User: How does a small helical binder cover greasy patches on a protein while accommodating the polar and charged groups around them? The target is an HTH lacI-type domain-containing protein from Glaesserella parasuis.

Target sequence: MLNGKSGVSLDKIEKVQRAIEKLVYQRNMQAAQLKRGVSNKIAIILPNIIDVKYSSLYENLNANFQQDNFIFELYLTYNQEEKEQEIIKRIKEENYLFVIVDSCLTTAKEYGNVLDKCLFIEKF

Starting minibinder: DESEEEAEERLRMRARLAFLFALFEFKVQRFLDAEERGDPEAEELLEELEKLAREIEELFEEMKRQ

Backbone model:
Amino acid sequence: MLNGKSGVSLDKIEKVQRAIEKLVYQRNMQAAQLKRGVSNKIAIILPNIIDVKYSSLYENLNANFQQDNFIFELYLTYNQEEKEQEIIKRIKEENYLFVIVDSCLTTAKEYGNVLDKCLFIEKF
Amino acid sequence: DESEEEAEERLRMRARLAFLFALFEFKVQRFLDAEERGDPEAEELLEELEKLAREIEELFEEMKRQ
């Protein structure tokens, strides 16, 4: 298992982390410019924000988008499919640039015509 | 001058890059926790992190060509 290979695993992780740090540094050199008629709203759909994994993810998203003038709108499903289905209806009526989602559905088909705007955290 | 469609695509790529960075940081923490516990999930997370790093590099290079 990876624990028995911690030296190799840590080396790979460190290399990837350094690549990310370089890209973050380069990204900060030029912030995104918003244009009229283009949405800057991002929908974020999570089960909850009490669980530290979701609250940590939300903070990481916020920090990484901070320089680009995006507006986050958070929706909470509490792992209820009916709740997520209601949120999907709302998202289809609004003009979001992106939809970041940890879905509790078994298929992404309900997203329909907004599917190409969706970034799924764990599945699909 | 950049069209609305071109501006939207550029903005989508920047947003996707920021998402991939956030997801990478999130999975690094999960990997470290799994490694500490000896959880076999650590191997899957490492593979996902390597794929994410490649996606990030590819997207960044594509953005430089804009």

Expert: Its two helices need side chains that match the site in both shape and chemistry. All structures and binding effects here come from a computational model, not from measurement.

User: What does the first round, Ala18→Tyr with Ala22→Ser, do for the binder?

Expert: Computed binding goes up, making this the parent, the design that further substitutions build on. In the first helix, Ala18 meets only target Phe65, whereas Tyr18 also reaches Asn64, Gln67 and Phe70 and hydrogen-bonds to Asp68. Ser22 stays against target Asn60 and Leu61, adding hydrogen bonds to the Asn60 backbone and Asn64. Both hydroxyls find partners, so either substitution may be responsible.

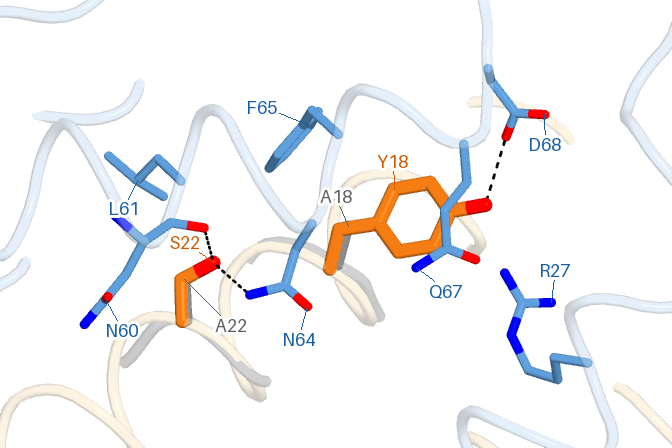
Ala18→Tyr and Ala22→Ser near target Asn60, Asn64 and Asp68, with old side chains gray, new ones orange and target residues blue. These views use one predicted model apiece and draw its polar contacts as dashes; a bond that most other predictions lack is treated as absent in the text.

User: What about Ala15→Glu with Leu17→Phe?

Expert: The pair comes out far behind in the prediction, with no reliable binding arrangement. Ala15 sits against target Phe65, Phe70 and Phe98, while Leu17 has no lasting partner. Burying a charge among those rings is a plausible cause, though it is not isolated.

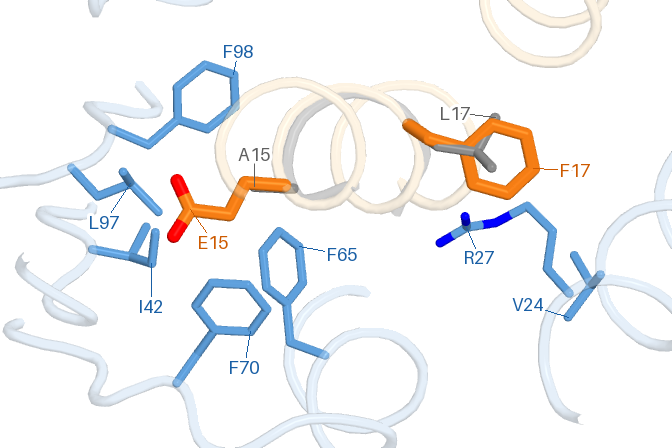
Ala15→Glu and Leu17→Phe overlaid on the parent's pose, near target Phe65, Phe70 and Phe98.

User: And Glu2→Arg with Glu4→Arg?

Expert: This underperforms in silico. Near the binder's N-terminus, position 2 loses its backbone hydrogen bond to target Lys35. Glu4 skims the target loop from Lys35 to Val38, but Arg4 grazes only Gly37. Positive charge may be unwelcome beside that loop's Lys35 and Arg36.

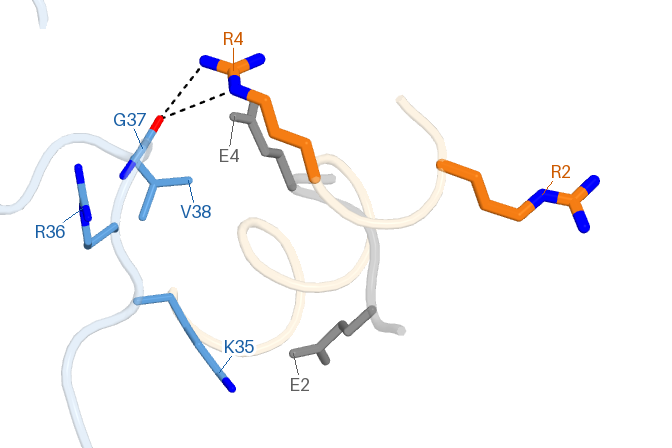
Glu2→Arg and Glu4→Arg beside target Lys35, Arg36, Gly37 and Val38.

User: How does Leu32→Lys fare?

Expert: It is about level with the parent by the score and is not kept. Neither side chain engages the target consistently, which probably explains the tolerance.

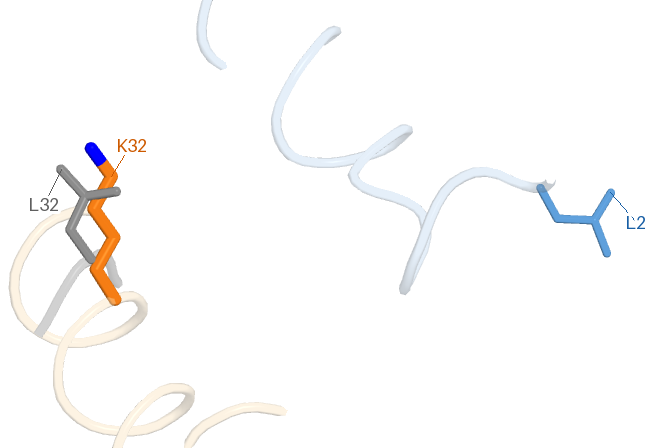
Leu32→Lys with target Leu2.

User: Suppose Ala15→Ile is paired with Arg16→Trp?

Expert: Computed binding goes down sharply, and the model cannot place the binder with confidence. Both original residues lie against target Phe98. Larger side chains may crowd that spot, even hydrophobic ones.

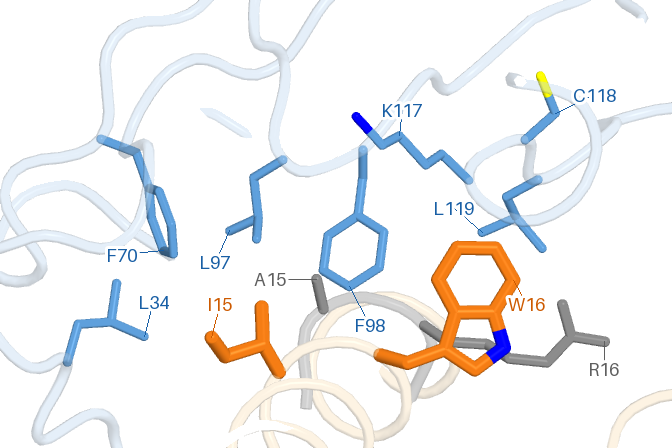
Ala15→Ile and Arg16→Trp near target Phe70, Leu97 and Phe98.

User: What happens with Ala15→Ser and Phe19→Tyr?

Expert: They are expected to hurt greatly, again leaving the complex uncertain. In the parent, Ala15 faces aromatic rings and Phe19 rests on target strand residues Ile100 and Leu119. Each substitution adds a hydroxyl that may be buried without a partner.

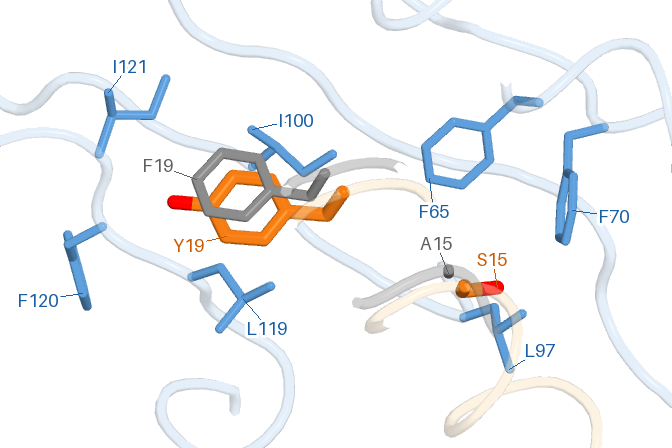
Ala15→Ser and Phe19→Tyr near target Phe65, Ile100 and Leu119.

User: And Phe19→Ile with Phe21→Tyr?

Expert: The variant is inferior by the score. Ile19 retains target Ile100 and Leu119 and adds Phe65 and Phe98, but Tyr21 gives up the contacts Phe21 makes with target Ile20, Leu23 and Val24. Losing that nonpolar helical patch could outweigh any gain.

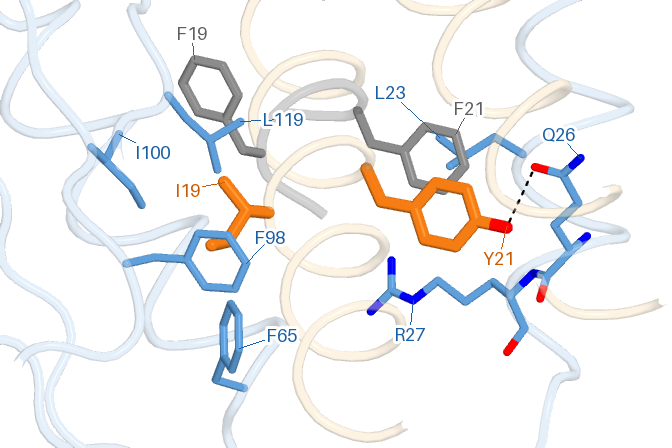
Phe19→Ile and Phe21→Tyr with target Leu23, Phe98, Ile100 and Leu119.

User: What do the charge reversals Arg30→Glu and Glu35→Lys do?

Expert: Predicted binding hardly moves, so the parent stays. Position 30 loses its salt bridge to target Glu122, and position 35 stops brushing target Asn3, Lys5 and Ser6. Neither interaction appears essential.

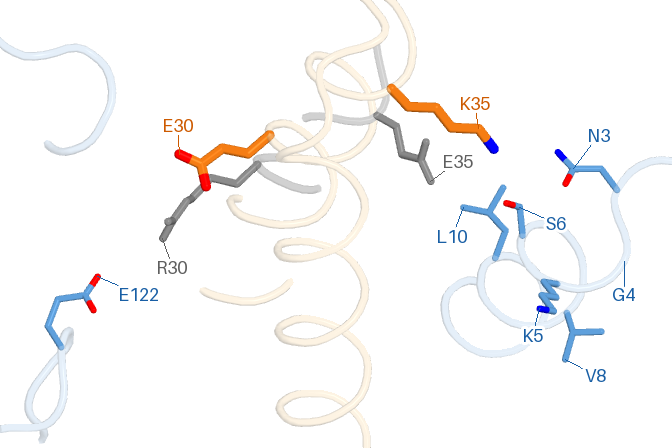
Arg30→Glu and Glu35→Lys with target Asn3, Lys5 and Glu122.

User: How about Phe31→Tyr with Glu35→Val?

Expert: This round is roughly a draw in silico, and neither is retained. Glancing contacts give way to firmer ones, Tyr31 on target Ile13 and Val35 on target Leu2. The contacts do not explain why this brings no benefit.

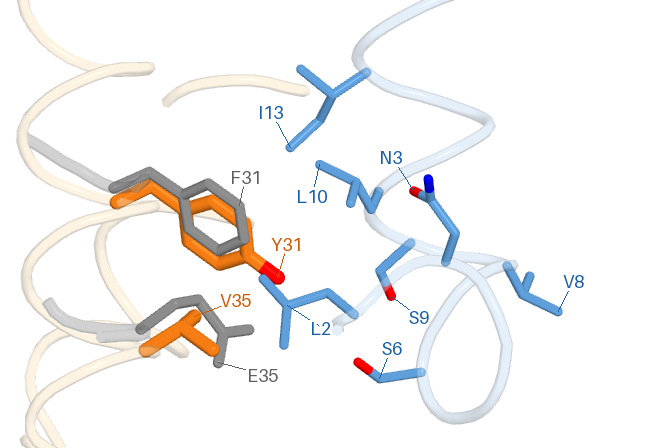
Phe31→Tyr and Glu35→Val near target Leu2, Leu10 and Ile13.

User: And Phe21→Ile with Leu23→Ile in the binder?

Expert: The pair outperforms the parent in silico and replaces it. Ile21 holds target Ile20 but lets go of target Leu23 and Val24. Binder position 23 trades a faint contact with target Ile121 for one with Leu57, and binder Phe26 gains target Ser56. The helix may settle differently, but the contacts offer no clear explanation.

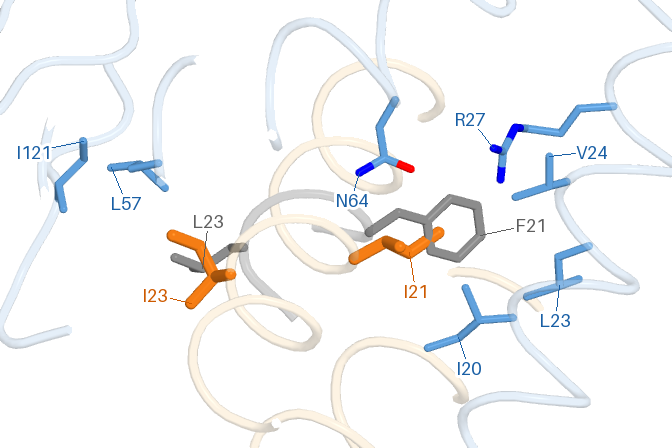
Phe21→Ile and Leu23→Ile with target Ile20, Val24, Leu57 and Ile121.

User: What does Phe19→Thr do?

Expert: It comes out far ahead in the prediction and becomes the parent. Thr19 keeps target Ile100 and Leu119 and gains Leu61, while target Ile121 passes from binder position 19 to Ile23. The backbone of binder Ser22 also gains a hydrogen bond to target Asn60. Replacing the ring with a small, branched side chain plausibly lets the helix sit more snugly.

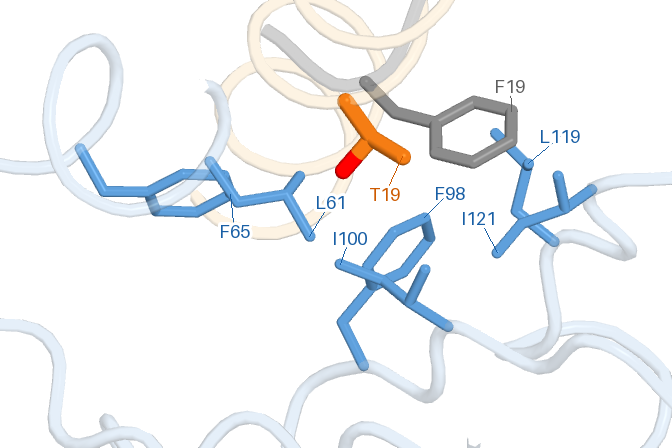
Phe19→Thr among target Leu61, Ile100, Leu119 and Ile121.

User: What about Ala7→Glu with Phe26→Leu?

Expert: Computed binding is essentially unchanged, and neither carries forward. Glu7 remains against target Lys35 and adds a hydrogen bond to its backbone. Leu26 keeps target Ser56 and Leu57 but loses Lys53. The effects may cancel, or both may be small.

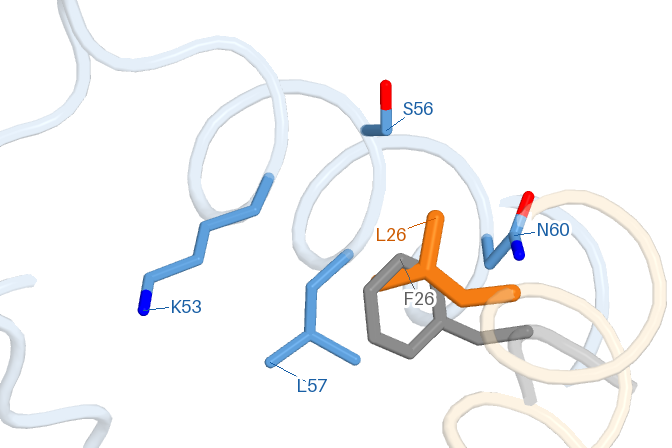
Phe26→Leu beside target Lys53, Ser56 and Leu57.

User: And Leu11→Ser with Ala15→Gly?

Expert: They underperform badly in silico, and the binder shifts on the target. Ser11 keeps target Leu97 but loses Phe70, while Gly15 only grazes target Phe65 and Phe98, where alanine nestles. Lost nonpolar surface probably matters, and glycine may also loosen the helix.

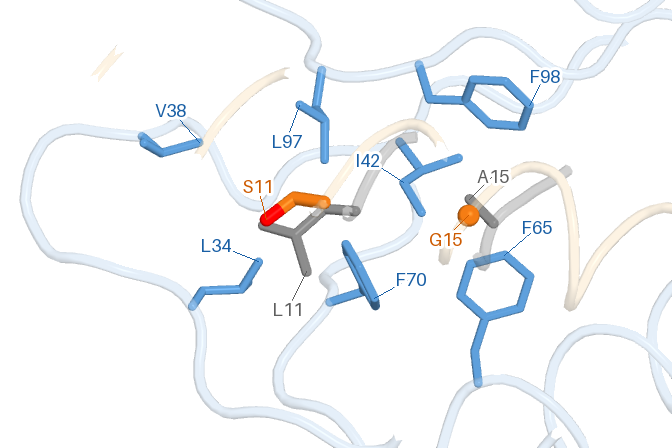
Leu11→Ser and Ala15→Gly near target Phe65, Phe70, Leu97 and Phe98.

User: In the second helix, how do Glu50→Gln and Ala53→Gly fare?

Expert: They are expected to make little difference, so the parent stands. Position 50 has no stable target partner either way. Gly53 loses alanine's contact with target Val16, which seems dispensable.

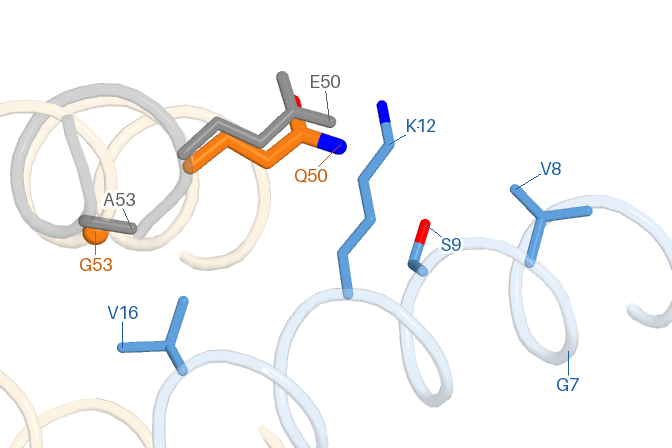
Glu50→Gln and Ala53→Gly with target Lys12 and Val16.

User: What is the effect of Glu8→Asn?

Expert: It falls behind in the prediction. Glu8 leans on target Val38, whereas the shorter Asn8 only skims Val38 and Leu97. Binder Glu4 also loses target Val38, and binder Arg14 loses target Ala32. Reach, charge or both may matter along this loop.

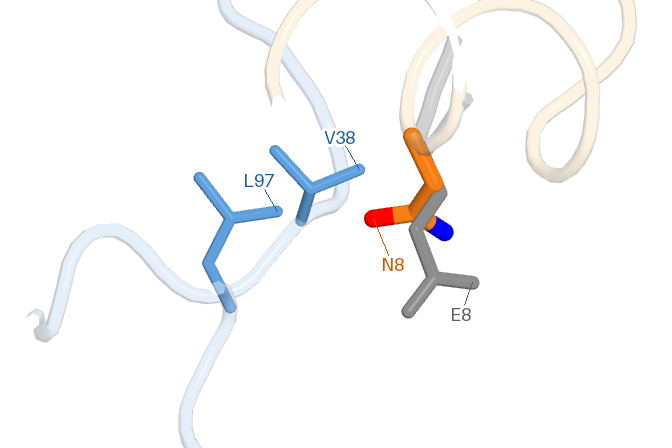
Glu8→Asn beside target Val38 and Leu97.

User: And Glu35→Val by itself?

Expert: It roughly ties with the parent by the score and is not adopted. Glu35 brushes target Leu2, and valine adds only faint contacts with target Ser6 and Ile13, suggesting a peripheral position.

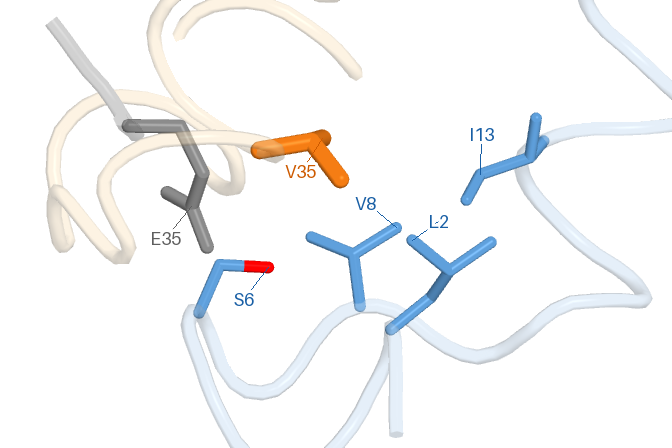
Glu35→Val near target Leu2, Ser6 and Ile13.

User: Which design is best overall?

Expert: The one carrying Ala18→Tyr, Phe19→Thr, Phe21→Ile, Ala22→Ser and Leu23→Ile. It is far superior to the start by the score, with a confidently modelled interface.

Final sequence: DESEEEAEERLRMRARLYTLISIFEFKVQRFLDAEERGDPEAEELLEELEKLAREIEELFEEMKRQ

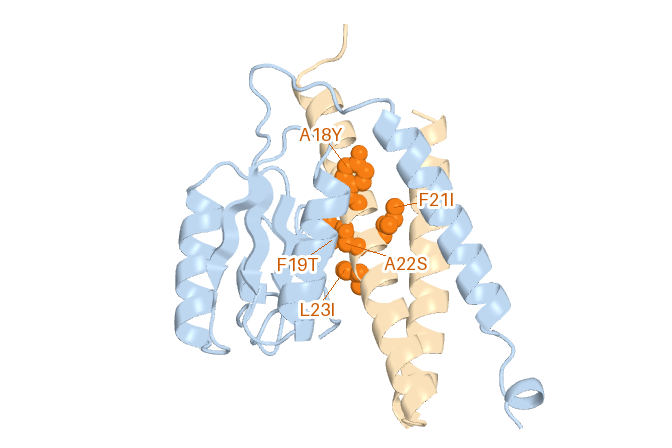
The final complex, with the target pale blue, the binder pale orange and side chains that differ from the start as orange spheres.

User: So what does this target want from a binder?

Expert: The predictions favor a first helix that fits closely against the target's hydrophobic patch. That means nonpolar Leu11 on target Phe70 and Leu97, small Ala15 against target Phe65 and Phe98, and compact Thr19 among target Leu61, Ile100 and Leu119. Thr19 is the only gain traced to a single substitution. As pairs, they also favor hydroxyl-bearing Tyr18 and Ser22, which bond to target Asp68, Asn60 and Asn64, and branched Ile21 and Ile23, which meet target Ile20 and Ile121. Glu8 is preferred to asparagine beside target Val38, while binder positions 30, 31, 32, 35, 50 and 53 look tolerant.

They disfavor arginines at binder positions 2 and 4 together, and every tested pair that replaces Ala15 or puts tyrosine at 19 or 21, although the blame within those pairs remains unresolved.